The target is a bacterial SnoaL-like domain-containing protein.

Target sequence: MVFQKFIDGIDTAFRDGDAGVDGKFAEARNVGILRDQYQALSRGDLDAAVELFHEDVELEITGPPAVPFLGRWRGRLDVKDAIQRNFGMLDAQTPEVHSVVAQGDLVVVVAHEQGRIRATGTPYSIHWVQIFTFRDGKLVRMREIVDGYAVESSIV

Starting binder sequence: MSEELTEEEKEEERERKRRQYRELKKVVKELKEELEEADGESEEEEAEFMKRFAKKFYEIVEEDD

This is the structural model for those sequences.
């Protein structure tokens, strides 16, 4: 699936919100790296995505127990495998950015996402917050908190 | 229709976004301090305060509902 609208939304949301100048160069640079990460993921180029990871990268996804892609992974290879597996569970992912906030070495993205569970075809609608920590120009930690997850009823 | 807002409406939206951004930035700063203080806490304890921060983020974003 192509995330181009979402990727364009990252820049727009950051630009519209950012009024501060303290740490602006480093914060804007981190947002740019994050955009590059999303671009690599959107085209399925996991090797390009891994190039942006710190060697000590950690991914953690938390949320309601029904969410099928929860977990914690450490290291470039395990995180790569987790991303590939998680994307394989989902179909027609359509994320939309609400806000992008940079503060020091953190970037926080607030979004909602619609899609389908691939195995069942059941539609879902979730909100998530992704919190990224950068170190030495690399992504060293990603935490995703899924909220309001409900497999939207397909019953009429 | 909503994409072709008046200039006055566009400016109001920009001001709203800047205000929201400042609030979110304050919350992210608090989160950073909590992460530094959470050194050595259990995974469950960390997950609980991250959930609280995620809720704060949602509340600020949805403020104009």
């Amino acid at each position: 699936m192509v995330f181009q609208k979402f990727i364009d939304g990252i820049d727009t949301a950051f630009r519209d919100g950012d009024a501060g100048v303290d740490g602006k160069f480093a914060e804007a640079r981190n947002v740019g790296i994050l955009r590059d990460q999303y671009q690599a993921l959107s085209r399925g180029d996991l090797d390009a995505a891994v190039e942006l990871f710190h060697e000590d990268v950690e991914l953690e996804i938390t949320g309601p127990p029904a969410v099928p892609f929860l977990g914690r992974w450490r290291g470039r290879l395990d995180v790569k495998d987790a991303i590939q597996r998680n994307f394989g569970m989902l179909d027609a992912q359509t994320p939309e950015v609400h806000s992008v906030v940079a503060q020091g070495d953190l970037v926080v993205v607030v979004a909602h996402e619609q899609g389908r569970i691939r195995a069942t075809g059941t539609p879902y609608s979730i909100h998530w917050v992704q919190i990224f920590t950068f170190r030495d120009g690399k992504l060293v930690r990603m935490r995703e908190i899924v909220d309001g997850y409900a497999v939207e009823s397909s019953i009429v | 229709m909503s994409e072709e807002l008046t200039e006055e409406e566009k400016e109001e939206e920009r001001e709203r976004k800047r205000r929201q951004y400042r609030e979110l930035k304050k919350v992210v700063k608090e989160l950073k301090e909590e992460l530094e203080e959470a050194d050595g806490e259990s995974e469950e304890e960390e997950a609980e305060f991250m959930k609280r921060f995620a809720k704060k983020f949602y509340e600020i974003v949805e403020e104009d509902d």

All structures and changes in binding described here are computational predictions, and none has been confirmed by measurement.

With L24F, L35E and E62Y, the binder is predicted to grip the target less well than its parent, the starting design. Phe24 extends Leu24's contact with target Val101 to Ser99, Glu35 pairs with target Arg141 and Arg143, and Tyr62 hydrogen-bonds to target His98 and His127. However, binder Lys25 and Val28 lose Val101, and binder Glu46 trades Arg143 for Arg72 while nearing the like-charged target Glu60. These disturbances may outweigh the gains.

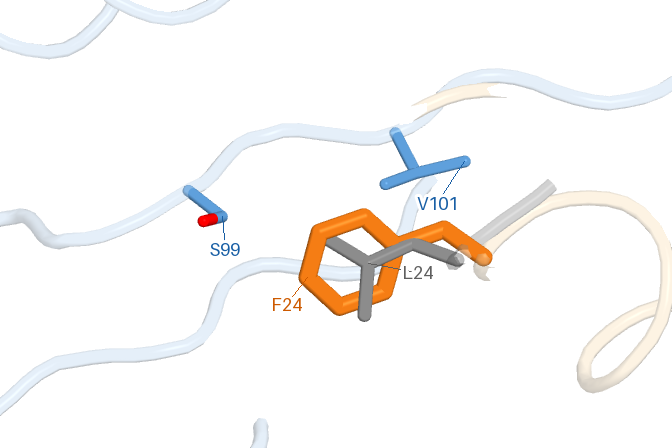
L24F beside target Ser99 and Val101, with the old side chain gray, the new one orange and target residues blue. Dashes in these pictures mark polar contacts in a single prediction; the description keeps to bonds found in a majority of the models.

Once V28R, L35A and F57L are introduced, the binder is expected to bind far more loosely. No reliable pose emerges, so only the parent's contacts offer clues. Binder Val28 sits among target Val101, Gln103, Leu106 and Val108, a largely nonpolar patch that probably accommodates a long, charged arginine poorly. The other swaps shrink hydrophobic side chains and may contribute.

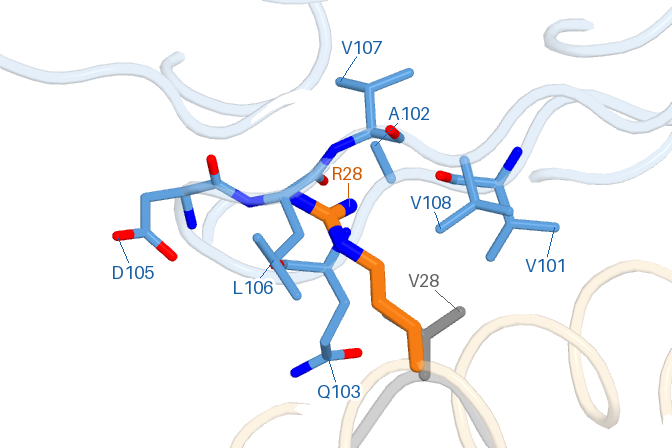
V28R overlaid on the parent's pose, near target Val101, Gln103, Leu106 and Val108.

The binder bearing R14K, L24D and K25M falls far short of the parent in predicted binding and cannot be placed with confidence. Binder Arg14 has no steady contact to lose, but Asp24 would put a charge against target Val101. Methionine also lacks the amine that lets Lys25 pair with target Glu27 and hydrogen-bond to Gln103 and the Ala102 backbone.

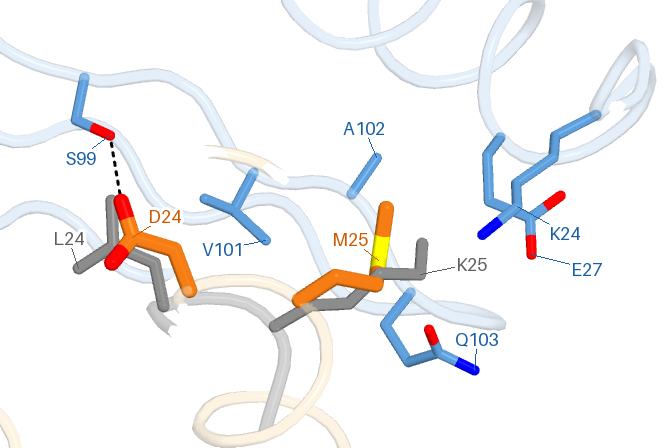
K25M and L24D near target Glu27, Val101, Ala102 and Gln103.

For predicted binding, the combination of L24F, L35N and E46L is strongly detrimental. The mutant's position on the target is uncertain. Leucine cannot replace the salt bridges from Glu46, on the binder's second helix, to target Arg141 and Arg143. That is a plausible cost, although the swaps on the first helix may share the blame.

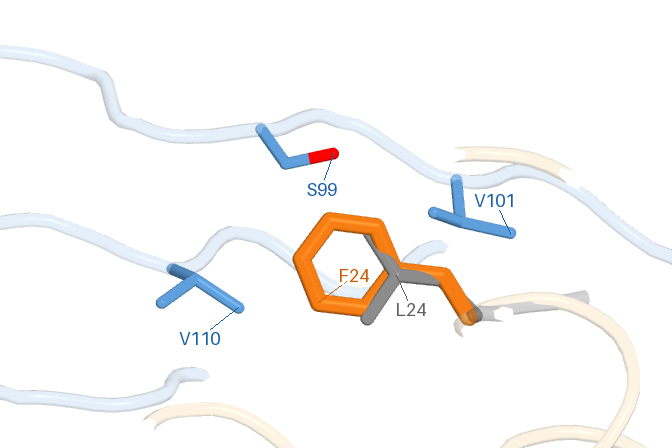
L24F near target Ser99, Val101 and Val110.

With R14Q, K25H and E46H, the modelled grip is much weaker, and no dependable pose is found. Histidine is mostly uncharged at neutral pH, so it is unlikely to reproduce either binder Lys25's pairing with target Glu27 or binder Glu46's with the target arginines.

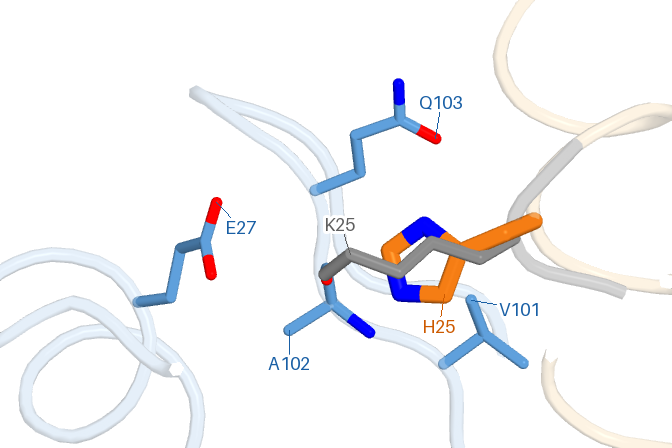
K25H near target Glu27, Val101, Ala102 and Gln103.

When L24F, A54I and Y58M are made together, the binder is predicted to bind far more loosely, with its placement unresolved. Binder Ala54 lies against target Val129 and Ile145, where a branched isoleucine may not fit. Met58 also gives up the tyrosine's ring and its hydrogen bonds to the target backbone at His127 and Ile145, but the effects cannot be separated.

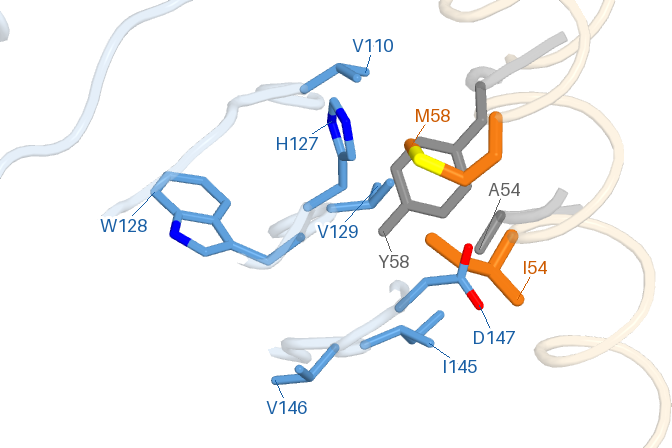
Y58M and A54I near target His127, Val129, Ile145 and Asp147.

The mutant carrying R18K, Y21L and Y58I performs like the parent in predicted binding. Lys18 makes no steady contact, and Leu21 only grazes the target Gly17, Asp18 and Val101 that Tyr21 rests on. Ile58 loses the tyrosine's backbone hydrogen bonds but stays against target His127, Val129 and Asp147. New links from binder Lys55 to Asp147 and binder Glu62 to His127 may compensate.

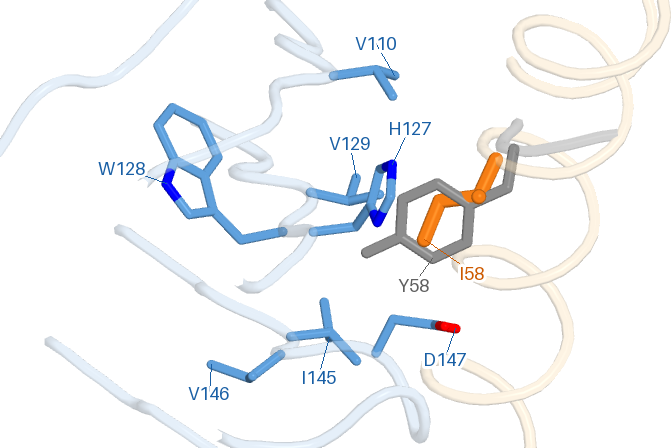
Y58I near target His127, Val129, Ile145 and Asp147.

Together, R14Y, K32N and E46W are computed to be highly detrimental to binding, and they leave no trustworthy pose. Asn32 cannot form the parent's salt bridge with target Asp105, while Trp46 would put a bulky, neutral ring where a carboxylate meets target Arg141 and Arg143. Either loss could matter.

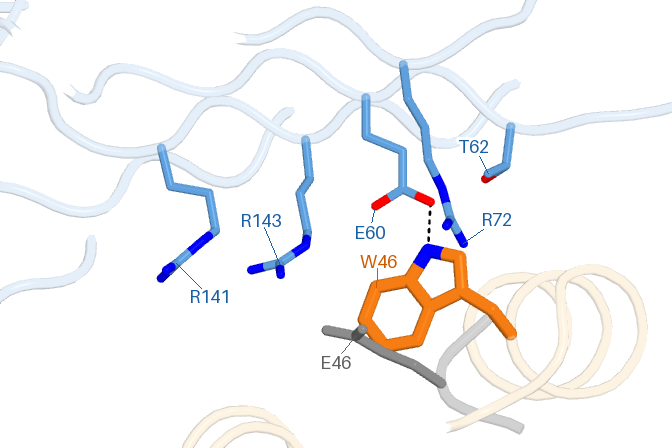
E46W near target Glu60, Arg72, Arg141 and Arg143.

With Y21L, L24F and V61R, the binder is expected to grip the target less well. Of the tyrosine's partners, Leu21 keeps only target Gly17. Phe24 spreads onto target His98 and Ser99, and Arg61 exchanges valine's contact with target Val110 for a hydrogen bond to His127. Binder Lys25 and Val28 lose their links to target Ala102 and Gln103, respectively, suggesting a less well seated first helix.

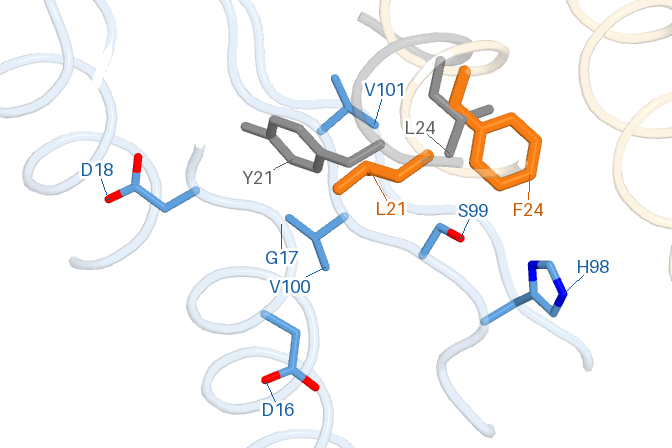
Y21L and L24F near target Gly17, Asp18, His98, Ser99 and Val101.

Once D39E, E46K and F57L are in place, predicted binding is looser. Binder residue 39, in a loop, has no steady contact in either form. Lys46 loses the salt bridges to target Arg141 and Arg143, as expected of a charge reversal, and this is the likeliest cost. Leu57 keeps target Val129 but shifts from Val108 to Val110.

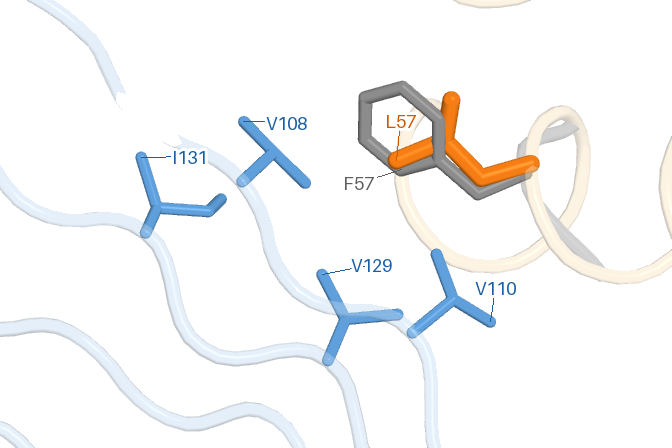
F57L among target Val108, Val110, Val129 and Ile131.

The binder bearing K17E, K25F and E46T is predicted to underperform the parent by a wide margin, and its pose is indeterminate. Glu17 would place a negative charge beside target Asp16, while Phe25 and Thr46 remove the charges that pair with target Glu27 and with Arg141 and Arg143. The starting design remains the parent.

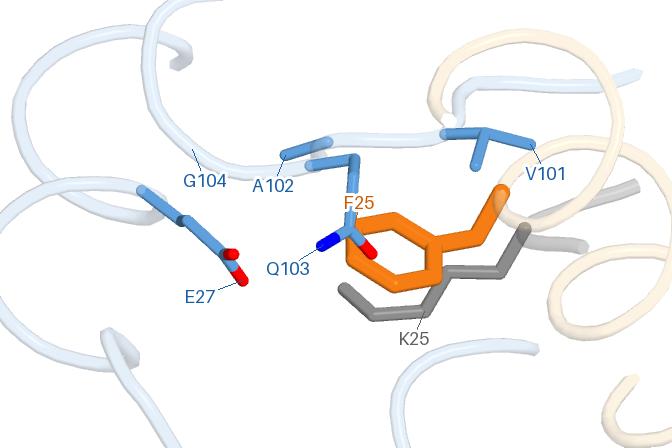
K25F overlaid on the parent's pose, near target Glu27, Val101, Ala102 and Gln103.

For predicted binding, T6S, E33K and A47R are jointly beneficial, and this mutant becomes the parent. Binder positions 6 and 33 make no steady contact before or after. Arg47 reaches a surface that alanine does not, pairing with target Glu60 and lying against Thr62. This probably explains the gain despite the nearby positive charge of target Arg72, although the swap is not tested alone.

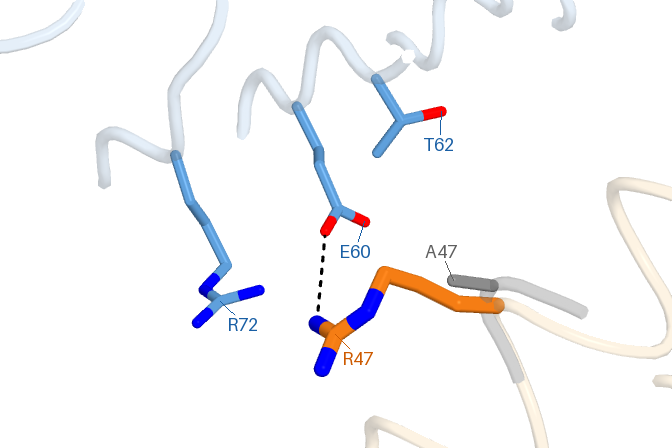
A47R near target Glu60, Thr62 and Arg72.

With Y21F, K51Q and F57I, the binder is predicted to grip the target better, and all three swaps are carried forward. Phe21 keeps the ring's contacts with target Gly17, Asp18 and Val101, so the hydroxyl appears dispensable. Gln51 has no steady partner, and Ile57 moves from target Val108 to Val110 while retaining Val129. Binder Lys25 gains a salt bridge to target Asp18, while binder Gln20 loses its hydrogen bond to target Ser99. Leu57 makes the same shift as Ile57 in a weaker mutant, so that shift alone does not explain the gain.

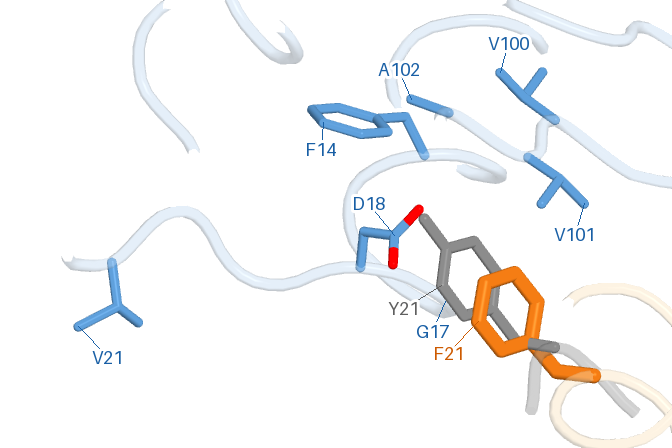
Y21F near target Gly17, Asp18, Val101 and Ala102.

After R22K, Y58I and D65E are introduced, the binder is expected to bind about as before, and the parent is retained. Binder positions 22 and 65 stay clear of the target. Ile58 again gives up backbone hydrogen bonds while keeping target His127, Val129 and Asp147. Binder Ala54 gains Val129 and binder Glu62 reaches His127, possibly balancing the loss.

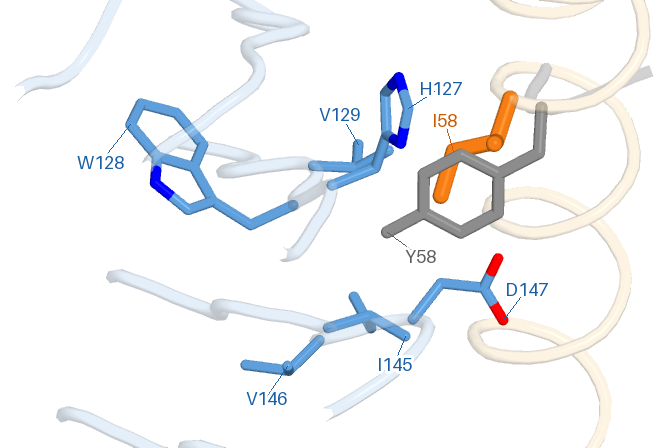
Y58I near target His127, Trp128, Val129 and Asp147.

The mutant carrying M1S, R18K and D65E matches the parent in predicted binding and is not kept. Neither binder position 1 nor 18 engages the target steadily. The longer Glu65, at the binder's C terminus, newly touches target His98, apparently to little effect.

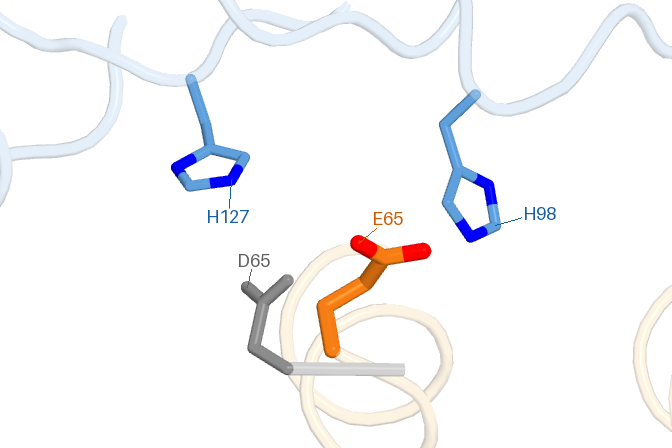
D65E near target His98 and His127.

For predicted binding, R47E, M50E and E62K together are neutral, leaving the parent unchanged. Glu47 reverses the arginine's relationships, pairing with target Arg72 while sitting near the like-charged Glu60. Glu50 keeps methionine's contacts with target Ile131 and Arg143 and adds salt bridges to Arg141 and Arg143. Lys62 finds no steady partner. This mixed-charge surface seems to accept more than one arrangement of binder charges.

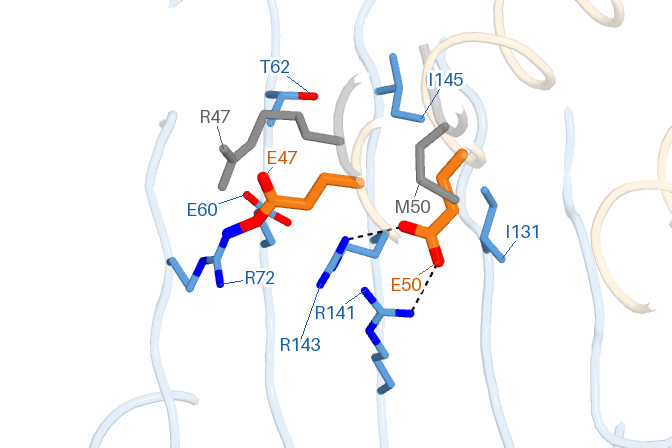
M50E and R47E near target Glu60, Arg72, Ile131, Arg141 and Arg143.

With Q20H, K29R and E43S, the modelled grip is weaker. His20 loses a faint contact with target His98, and Arg29 rests on target Gln103 as the lysine does, although binder Lys25 no longer hydrogen-bonds there. Ser43 gives up the salt bridge to target Arg72. New hydrogen bonds from binder Ser42 to Arg72 and from the binder's Gly40 backbone to target Arg141 apparently do not make up the difference.

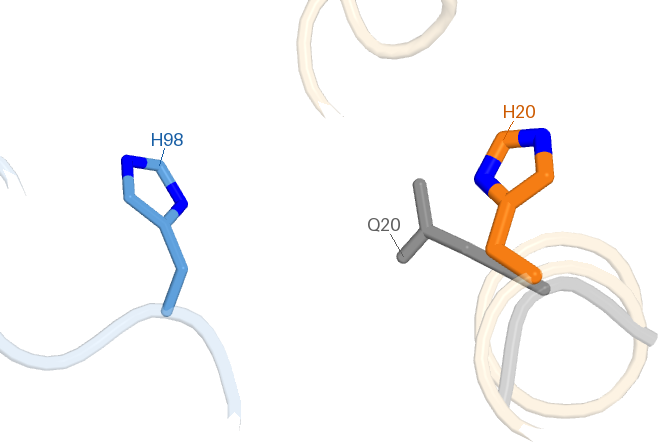
Q20H near target His98.

Once Y58I, E62K and D65E are combined, the binder is predicted to bind more tightly, and the mutant becomes the parent. Ile58 keeps target His127, Val129 and Asp147 without the tyrosine's hydrogen bonds. Lys62 now lies against His127 and pairs with Asp147, while Glu65 hydrogen-bonds to His127. Binder Gln51 and Ala54 also gain target Thr62 and Val129, respectively. Each swap has appeared in a neutral mutant, so the benefit seems to depend on the combination. The smaller residue at 58 may let Lys62 reach Asp147, which it does not do alongside Tyr58.

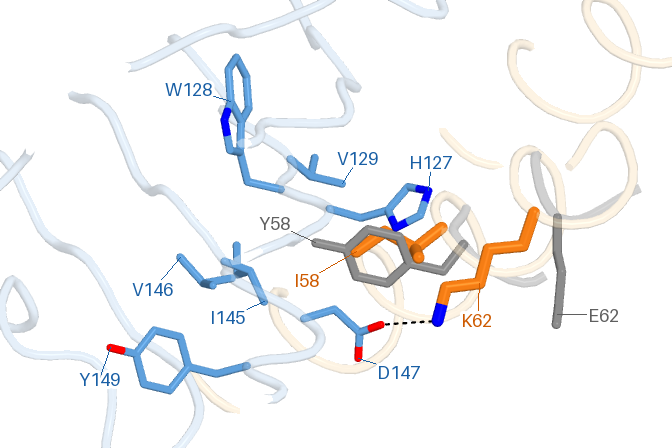
Y58I and E62K near target His127, Val129 and Asp147.

The binder bearing E7P, R19K and E36D performs like the parent in predicted binding and is not retained. All three positions are on the binder's first helix and lack steady target contacts before and after. An added contact between binder Ile58 and target Trp128 brings no evident benefit.

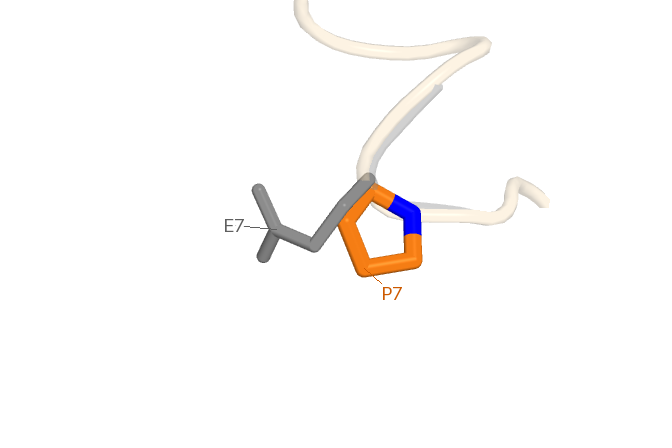
E7P, with no target residue close enough to be drawn.

The best design overall carries T6S, Y21F, E33K, A47R, K51Q, F57I, Y58I, E62K and D65E. Its predicted binding is far better than that of the starting design, and its interface is modelled with confidence.

Final binder sequence: MSEELSEEEKEEERERKRRQFRELKKVVKELKKELEEADGESEEEEREFMQRFAKKIIEIVKEDE

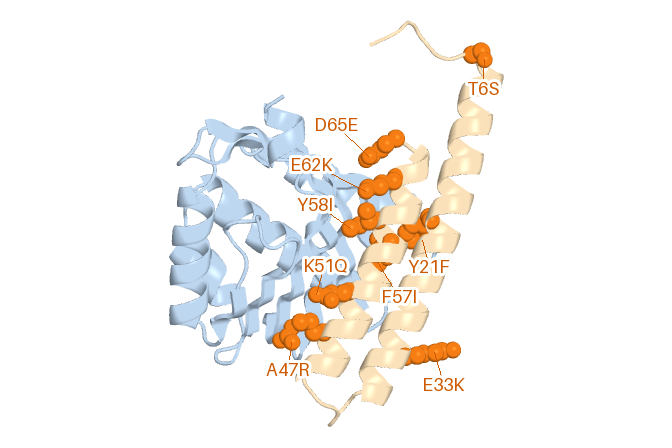
The final complex, with the target pale blue, the binder pale orange and side chains that differ from the start shown as orange spheres.

The predictions favor two helices that lay hydrophobic side chains across the target's strands, edged by complementary charges. On the binder's first helix, they favor an aromatic ring at 21 against target Gly17, Asp18 and Val101, leucine at 24, and valine at 28 against Val101 and Val108. On the second, they favor a small residue at 54 and isoleucines at 57 and 58 around target Val129, with valine at 61 against Val110.

Around this core, the favored pairs are binder Lys25 with target Asp18, Ala102 and Gln103, Lys32 with target Asp105, Glu43 with target Arg72, and Glu46 with target Arg141 and Arg143. The gains come with binder Arg47 reaching target Glu60, and with binder Lys62 and Glu65 reaching target Asp147 and His127 alongside Ile58.

The predictions argue most consistently against replacing binder Leu24, Lys25 or Glu46, since every such mutant fares worse. Arginine at 28 or 61 and extra bulk at 54 are also disfavored, on thinner evidence. Because every mutant combines several swaps, these preferences for individual positions remain inferences.